Side-chain swaps in a nanobody against a Pseudomonas HNH endonuclease family protein

The target was an HNH endonuclease family protein from an unclassified Pseudomonas.

Target sequence: MEHIAPSTEPAARPHGYGTYDETFKGEYLNCLGNYLLLSKPHNCAVGNIPFSEKLATYKHTFQQREIATFVSAGGLWDRDAIQVRHDKIVAALMAEL

Starting nanobody, numbered sequentially like the target: QVQLVESGGGLVQAGGSLRLSCAASGFTLPIVNMAWYRQAPGKEREWVAAINLIYDLIRYADSVKGRFTISRDNAKNTVYLQMNSLKPEDTAVYYCNVITLLDDGTLRQYWGQGTQVTVSA

Co-folded model of the target and the binder:
């Protein structure tokens, strides 16, 4: 399981994620909208890097290729992008129950 | 050859209205997001409003909520910004921004040249 926006804010600026305020860290980093299932080799390769670099590795699964469609203004993976993906995942899960 | 053309700017009295247009042409790849930004003299460019075209999601900056409305014309790749109850602090160059999805799965941004909006007291 991969955090798309990493748990630790990258040092690079701009990094392409949202502002790492208390709300972002407390409510968005650890929700379904920010999780992505990766293979173990892929997960080790991406780490704590800017979003644009991470996005370039998301080529293989449908879930990976879909990430780019959720971005907010400016191409950011911020709390708005995470929320949109979270709601989509939750809606899909509820439809299967 | 990709082009973004903003129009609709001008001089207006406080409390007045303007409607900005951004016409996108020459795009052969899917457009994911269209947005309006603005930049006042001596300030950083700031985001104003955006629409994610995949999910039809609209977002506004807090400073413009309830006064500005973003909309689109699906047939023309055109986005509008209806600006009502204009204030002097809305004075800025307004820029259109487009985000496309490239064949390799990454994103590219495009910027228009801007249209001036001036709101007099």
């Amino acid at each position: 399981m991969e955090h798309i926006a990493p748990s630790t804010e990258p040092a690079a600026r701009p990094h392409g994620y949202g502002t790492y305020d208390e709300t972002f860290k407390g409510e968005y980093l650890n929700c379904l909208g920010n999780y992505l299932l990766l293979s173990k080799p892929h997960n080790c390769a991406v780490g704590n890097i800017p979003f644009s670099e991470k996005l370039a590795t998301y080529k293989h699964t449908f879930q990976q290729r879909e990430i780019a469609t959720f971005v907010s203004a400016g191409g950011l993976w911020d709390r708005d992008a995470i929320q949109v993906r979270h709601d989509k995942i939750v809606a899909a899960l509820m439809a299967e129950l | 050859q990709v082009q973004l053309v903003e129009s609709g700017g001008g001089l207006v009295q406080a409390g007045g209205s303007l409607r900005l247009s951004c016409a996108a042409s020459g795009f052969t790849l899917p457009i994911v997001n269209m947005a309006w930004y603005r930049q006042a003299p001596g300030k950083e460019r700031e985001w104003v409003a955006a629409i994610n075209l995949i999910y039809d999601l609209i977002r506004y900056a807090d400073s413009v909520k309830g006064r500005f409305t973003i909309s689109r014309d699906n047939a023309k790749n055109t986005v509008y910004l209806q600006m009502n109850s204009l204030k002097p602090e809305d004075t800025a160059v307004y820029y259109c921004n487009v985000i496309t999805l490239l064949d390799d799965g990454t994103l590219r941004q495009y910027w228009g040249q801007g249209t001036q909006v001036t709101v007099s007291a």

All structures and binding effects described here were computed, not measured.

If the starting nanobody took I99R+Q109N, it was predicted to bind far less strongly. Both original CDR3 residues had rested against G74 in a target loop, and Q109 had hydrogen bonded to its backbone. Arginine may have crowded the loop, or the shorter asparagine fallen out of reach, but the variant could not be placed reliably.

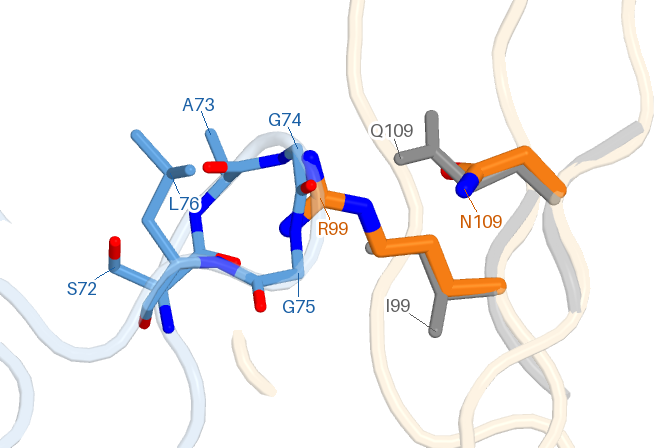
I99R+Q109N overlaid on the earlier pose near target G74, with old side chains gray, new ones orange and target residues blue. Throughout, dashed lines are the polar contacts of just the one model drawn; the text follows the consensus of the predictions, so the two can differ.

The N33Q+I54Q variant, set against the starting design, was a far weaker predicted binder. N33 in CDR1 had grazed target V71, S72 and A73, while I54 in CDR2 had leaned on target T69. No dependable complex emerged, so a poor fit of the longer glutamines was only a guess.

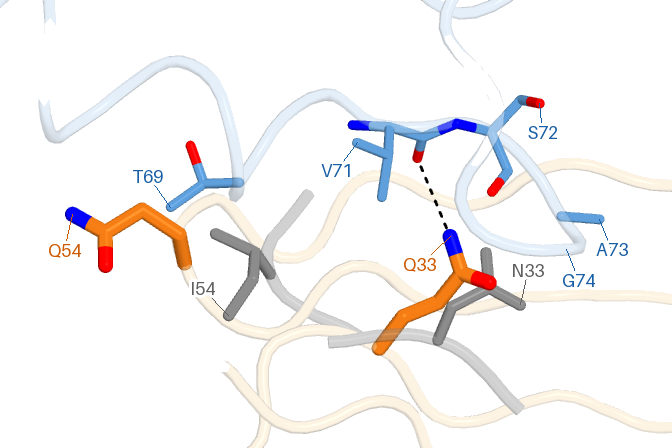
N33Q+I54Q beside target T69, V71, S72 and A73.

For L29H+I99D+D104N, predicted binding moved sharply upward. D99 kept the contact with target G74 and added a hydrogen bond to its backbone, which isoleucine's side chain cannot make. Neither H29 in CDR1 nor N104 in CDR3 touched the target steadily. Binder N33 gained hydrogen bonds to the backbone of target V71 and S72 and contact with A73, while binder W47, N52 and Y55 lost their links to target A73, V71 and V84, respectively. A better polar match to the loop plausibly helped, though no swap was tested alone. All three were carried forward.

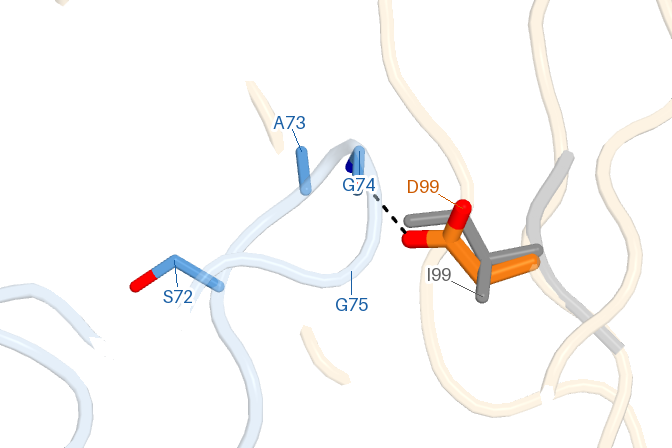
I99D beside target S72 through G75.

With R59E+T106I+L107Y in place, predicted binding fell steeply from the best design so far. R59 in CDR2 had formed a salt bridge with target D80. In CDR3, T106 had touched target A56, and L107 target L55, V71 and G75. Charge repulsion from glutamate and crowding by tyrosine were both plausible, but the new arrangement was uncertain.

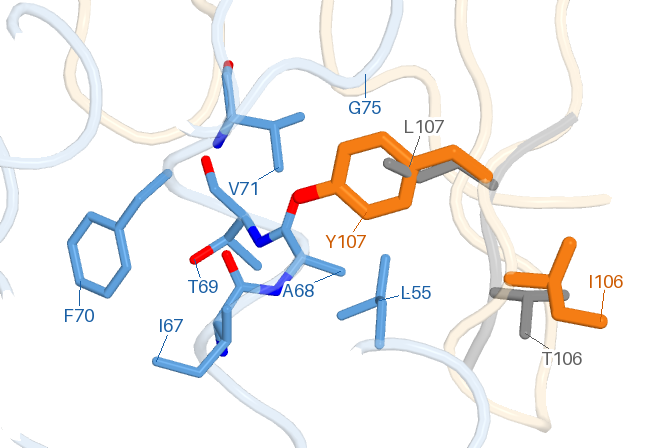
T106I+L107Y on the earlier pose, near target L55, A68 and V71.

If the best design so far took I54D+L57F, it was expected to bind much less strongly. D54 still met target T69, and F57 in CDR2 reached target D80 as well as V84. Binder Y55 gained links to target V84 and K88, but binder T106 and Q109 stopped packing against target A56 and G74. The added contacts did not rescue the variant, perhaps because partly burying aspartate cost it favorable interactions with water.

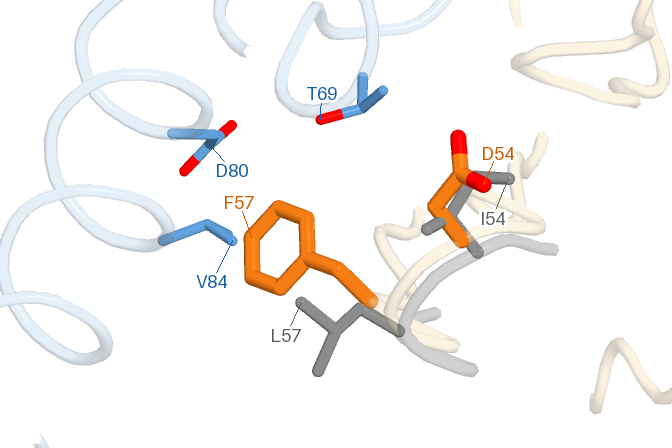
I54D+L57F beside target T69, D80 and V84.

The D99I+D103E variant was modelled as a far weaker binder than the best design so far, with no trustworthy placement. Restoring isoleucine removed the group that had bonded to the backbone of target G74, whereas D103 in CDR3 had made no lasting contact. This supported a role for D99 without isolating it.

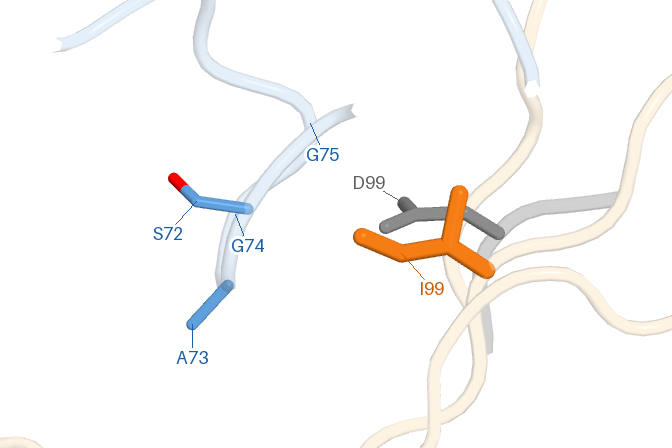
D99I next to target G74 and G75.

For Y55P+N104H, the predicted direction was steeply downward. Y55 in CDR2 had hydrogen bonded to target T69 and lain against T69 and F70, while N104 had lacked a steady partner. The new contacts were unresolved, but proline removed the aromatic ring and may have distorted the binder loop.

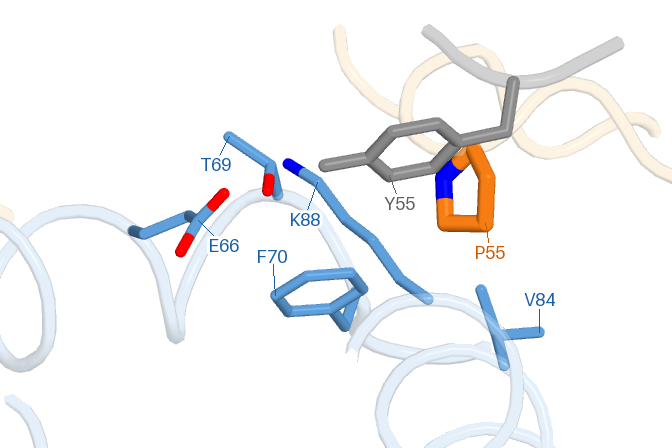
Y55P on the earlier pose, near target T69 and F70.

With V32T+Y55F in place, computed binding dropped heavily, and no convincing complex formed. V32 in CDR1 and Y55 had both touched target T69. These swaps roughly preserved shape but made one position more polar and stripped the hydroxyl from the other, suggesting that shape alone was not enough.

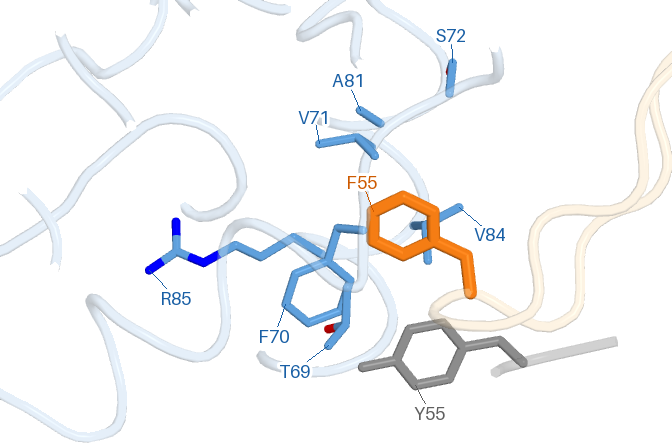
Y55F on the earlier pose, near target T69, F70 and V84.

If V32M+N52W+T106S was introduced, the nanobody was predicted to bind far less strongly. N52 in CDR2 had bonded to the backbone of target T69, the residue V32 also touched, and T106 had met target A56. Larger side chains may have overfilled the space around T69, although the variant's position remained unclear.

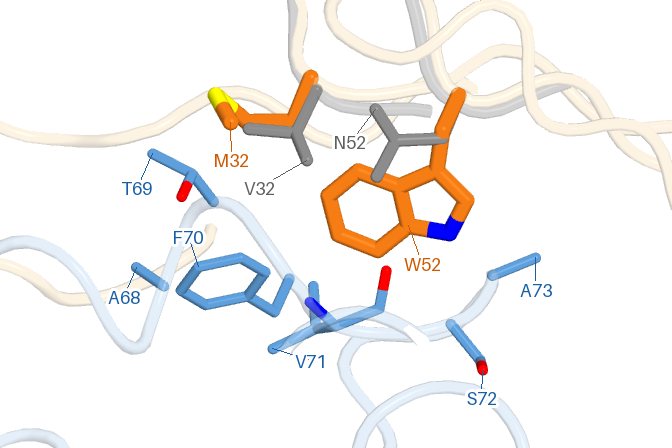
V32M+N52W on the earlier pose, near target T69 and V71.

The L57V+G105P variant, set against the best design so far, was a stronger predicted binder. V57 retained contact with target V84, which binder Y55 also regained. In CDR3, G105 had only brushed target L55 and A68, whereas proline sat against target L55, A56 and K59, and binder T106 let go of A56. Proline may have supplied nonpolar surface and stiffened the loop, but its share could not be separated from valine's. Both swaps were kept.

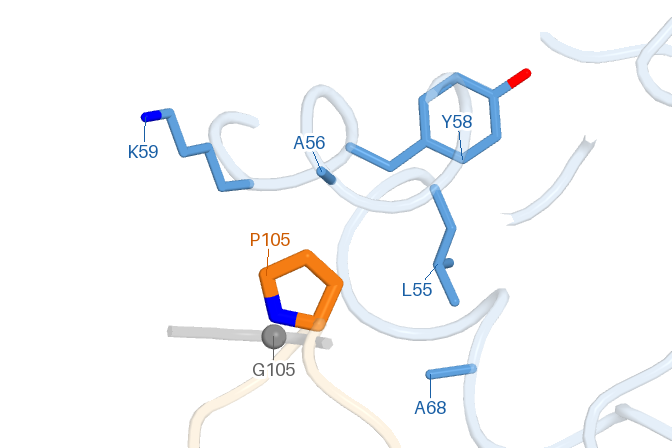
G105P beside target L55, A56 and K59.

For I54F+Y55R, expected binding went sharply down. I54 had touched target T69, and Y55 by now lay across target T69, F70, V84 and K88. The variant had no reliable geometry, but arginine may have been repelled by that lysine, or phenylalanine may have been too bulky.

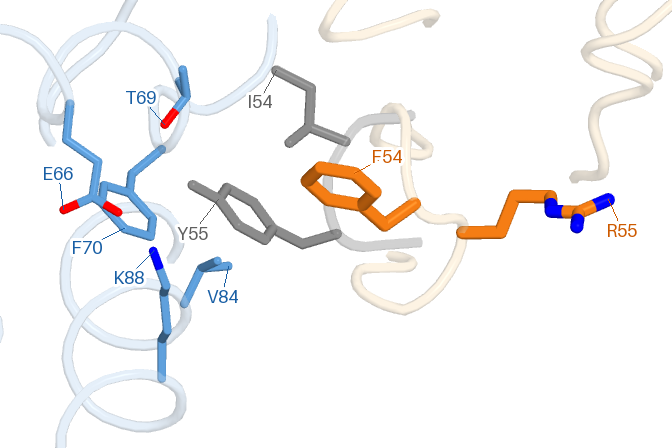
I54F+Y55R on the earlier pose, near target T69, V84 and K88.

With N104D+Q109N in place, predicted binding fell a long way. In the best design so far, N104 had come to touch target R65 and bond to its backbone, while Q109 rested on target G74. Aspartate might seem suited to a nearby arginine, but it cannot donate hydrogen bonds as asparagine can. Shortening Q109 was also suspect, and no credible complex settled the matter.

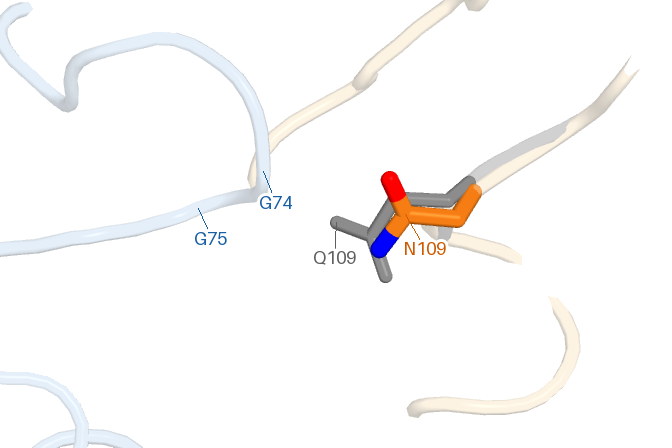
Q109N on the earlier pose, near target G74 and G75.

If the binder took I54H+N104W, it was expected to bind less strongly. H54 still touched target T69 and W104 still touched target R65, but the hydrogen bond to the R65 backbone disappeared. That loss, or the more polar side chain at binder position 54, could have explained the decline.

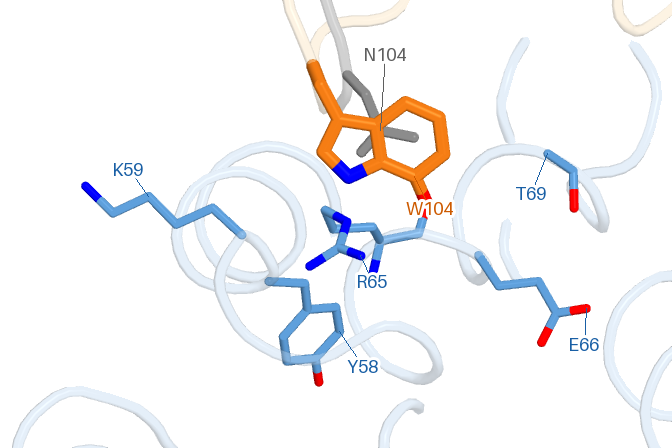
N104W beside target K59, R65 and E66.

The N33L+I54V variant was a much weaker predicted binder than the best design so far and could not be positioned with confidence. Leucine's side chain could not reproduce the hydrogen bonds from N33 to the backbone of target V71 and S72, and valine offered target T69 less surface. Either may have mattered.

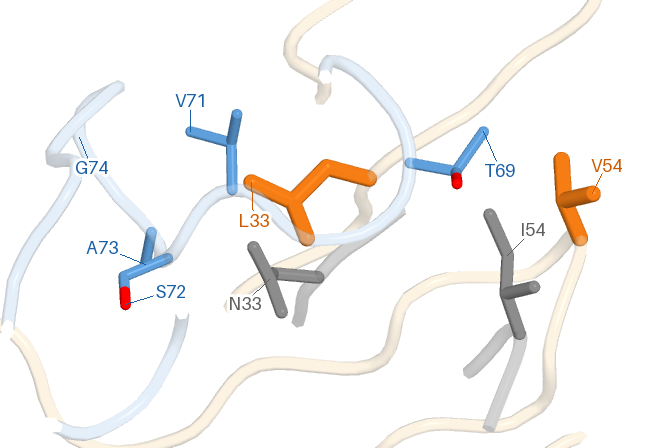
N33L+I54V beside target T69, V71 and S72.

For N52Q+Y55F+L107F, the prediction pointed to far weaker binding. N52 and Y55 had both hydrogen bonded to target T69, and L107 had nestled against target L55 and V71. The longer amide, missing hydroxyl or added ring might each have spoiled the fit, but the new contacts could not be established.

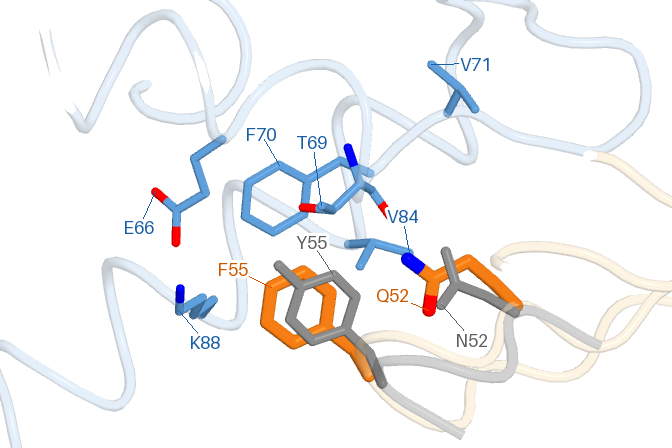
N52Q+Y55F on the earlier pose, near target T69, F70 and V71.

With T100V+L107M in place, predicted binding rose. M107 touched target A68 and V71, where leucine had touched L55 and V71, and binder L101 also gained contact with A68. Flexible methionine may have helped CDR3 settle onto this nonpolar patch. Position 100 had no steady target contact before or after, though an indirect effect remained possible. Both swaps were carried forward.

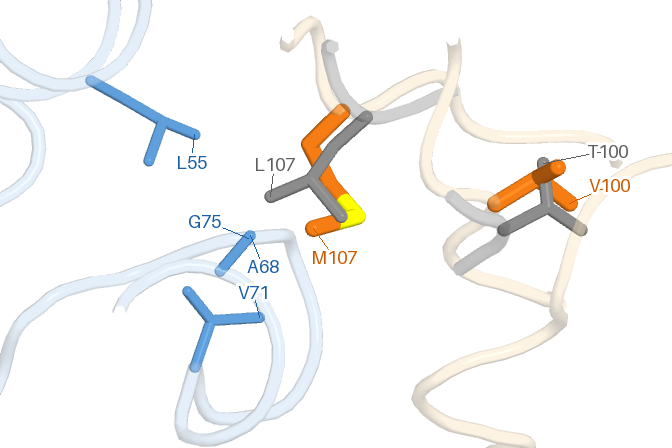
T100V+L107M with target L55, A68, V71 and G75.

If V32Q+Y55T+L101F was added, the nanobody was predicted to bind far less strongly. V32 had touched target T69, Y55 had spanned target T69, F70, V84 and K88, and L101 had met target A68. No clear binding mode emerged, but threonine probably covered too little, and the other replacements may have been too large.

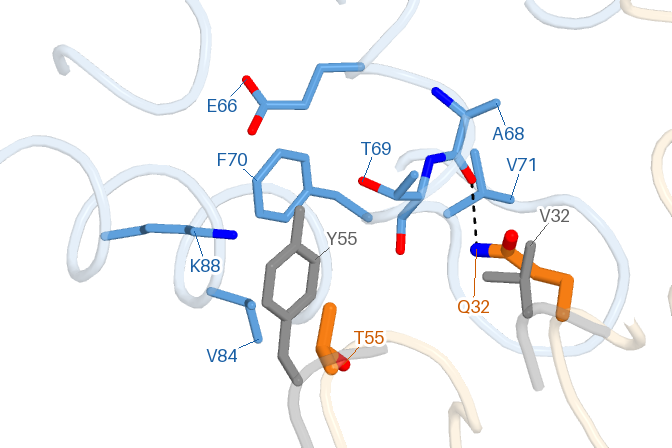
V32Q+Y55T beside target T69, F70, V84 and K88.

The best design overall carried L29H+L57V+I99D+T100V+D104N+G105P+L107M. It was predicted to bind far more strongly than the start, with a confidently modelled interface.

Final sequence: QVQLVESGGGLVQAGGSLRLSCAASGFTHPIVNMAWYRQAPGKEREWVAAINLIYDVIRYADSVKGRFTISRDNAKNTVYLQMNSLKPEDTAVYYCNVDVLLDNPTMRQYWGQGTQVTVSA

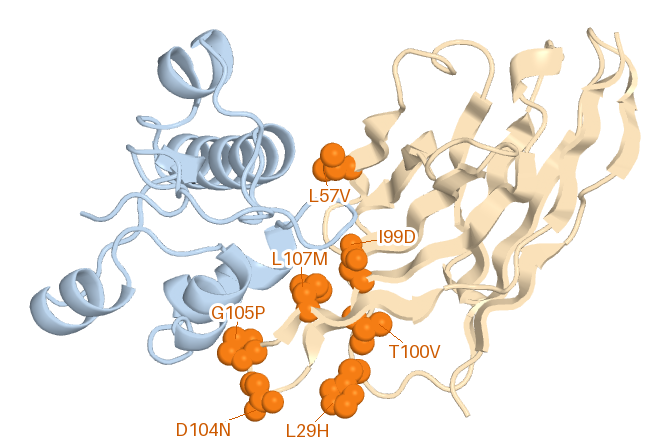
The whole final complex, with the target pale blue, the binder pale orange and side chains that differ from the start as orange spheres.

The predictions favored polar side chains that hydrogen bonded to the backbone of the target loop from V71 to G75, namely binder N33, D99 and Q109. Around target T69, they favored aliphatic binder residues V32 and I54, the short amide of N52, and Y55 with both its ring and hydroxyl. Binder V57 covered target V84, and positively charged R59 paired with target D80. The target patch of L55, A56, A68 and V71 suited the nonpolar CDR3 residues L101, P105 and M107.

Because swaps came in groups, these preferences remained inferences. Within that limit, the predictions argued against replacing binder I54 or Y55, enlarging positions 32, 33 or 52, reversing the charge at 59, shortening Q109, or putting aromatic rings at 101 or 107.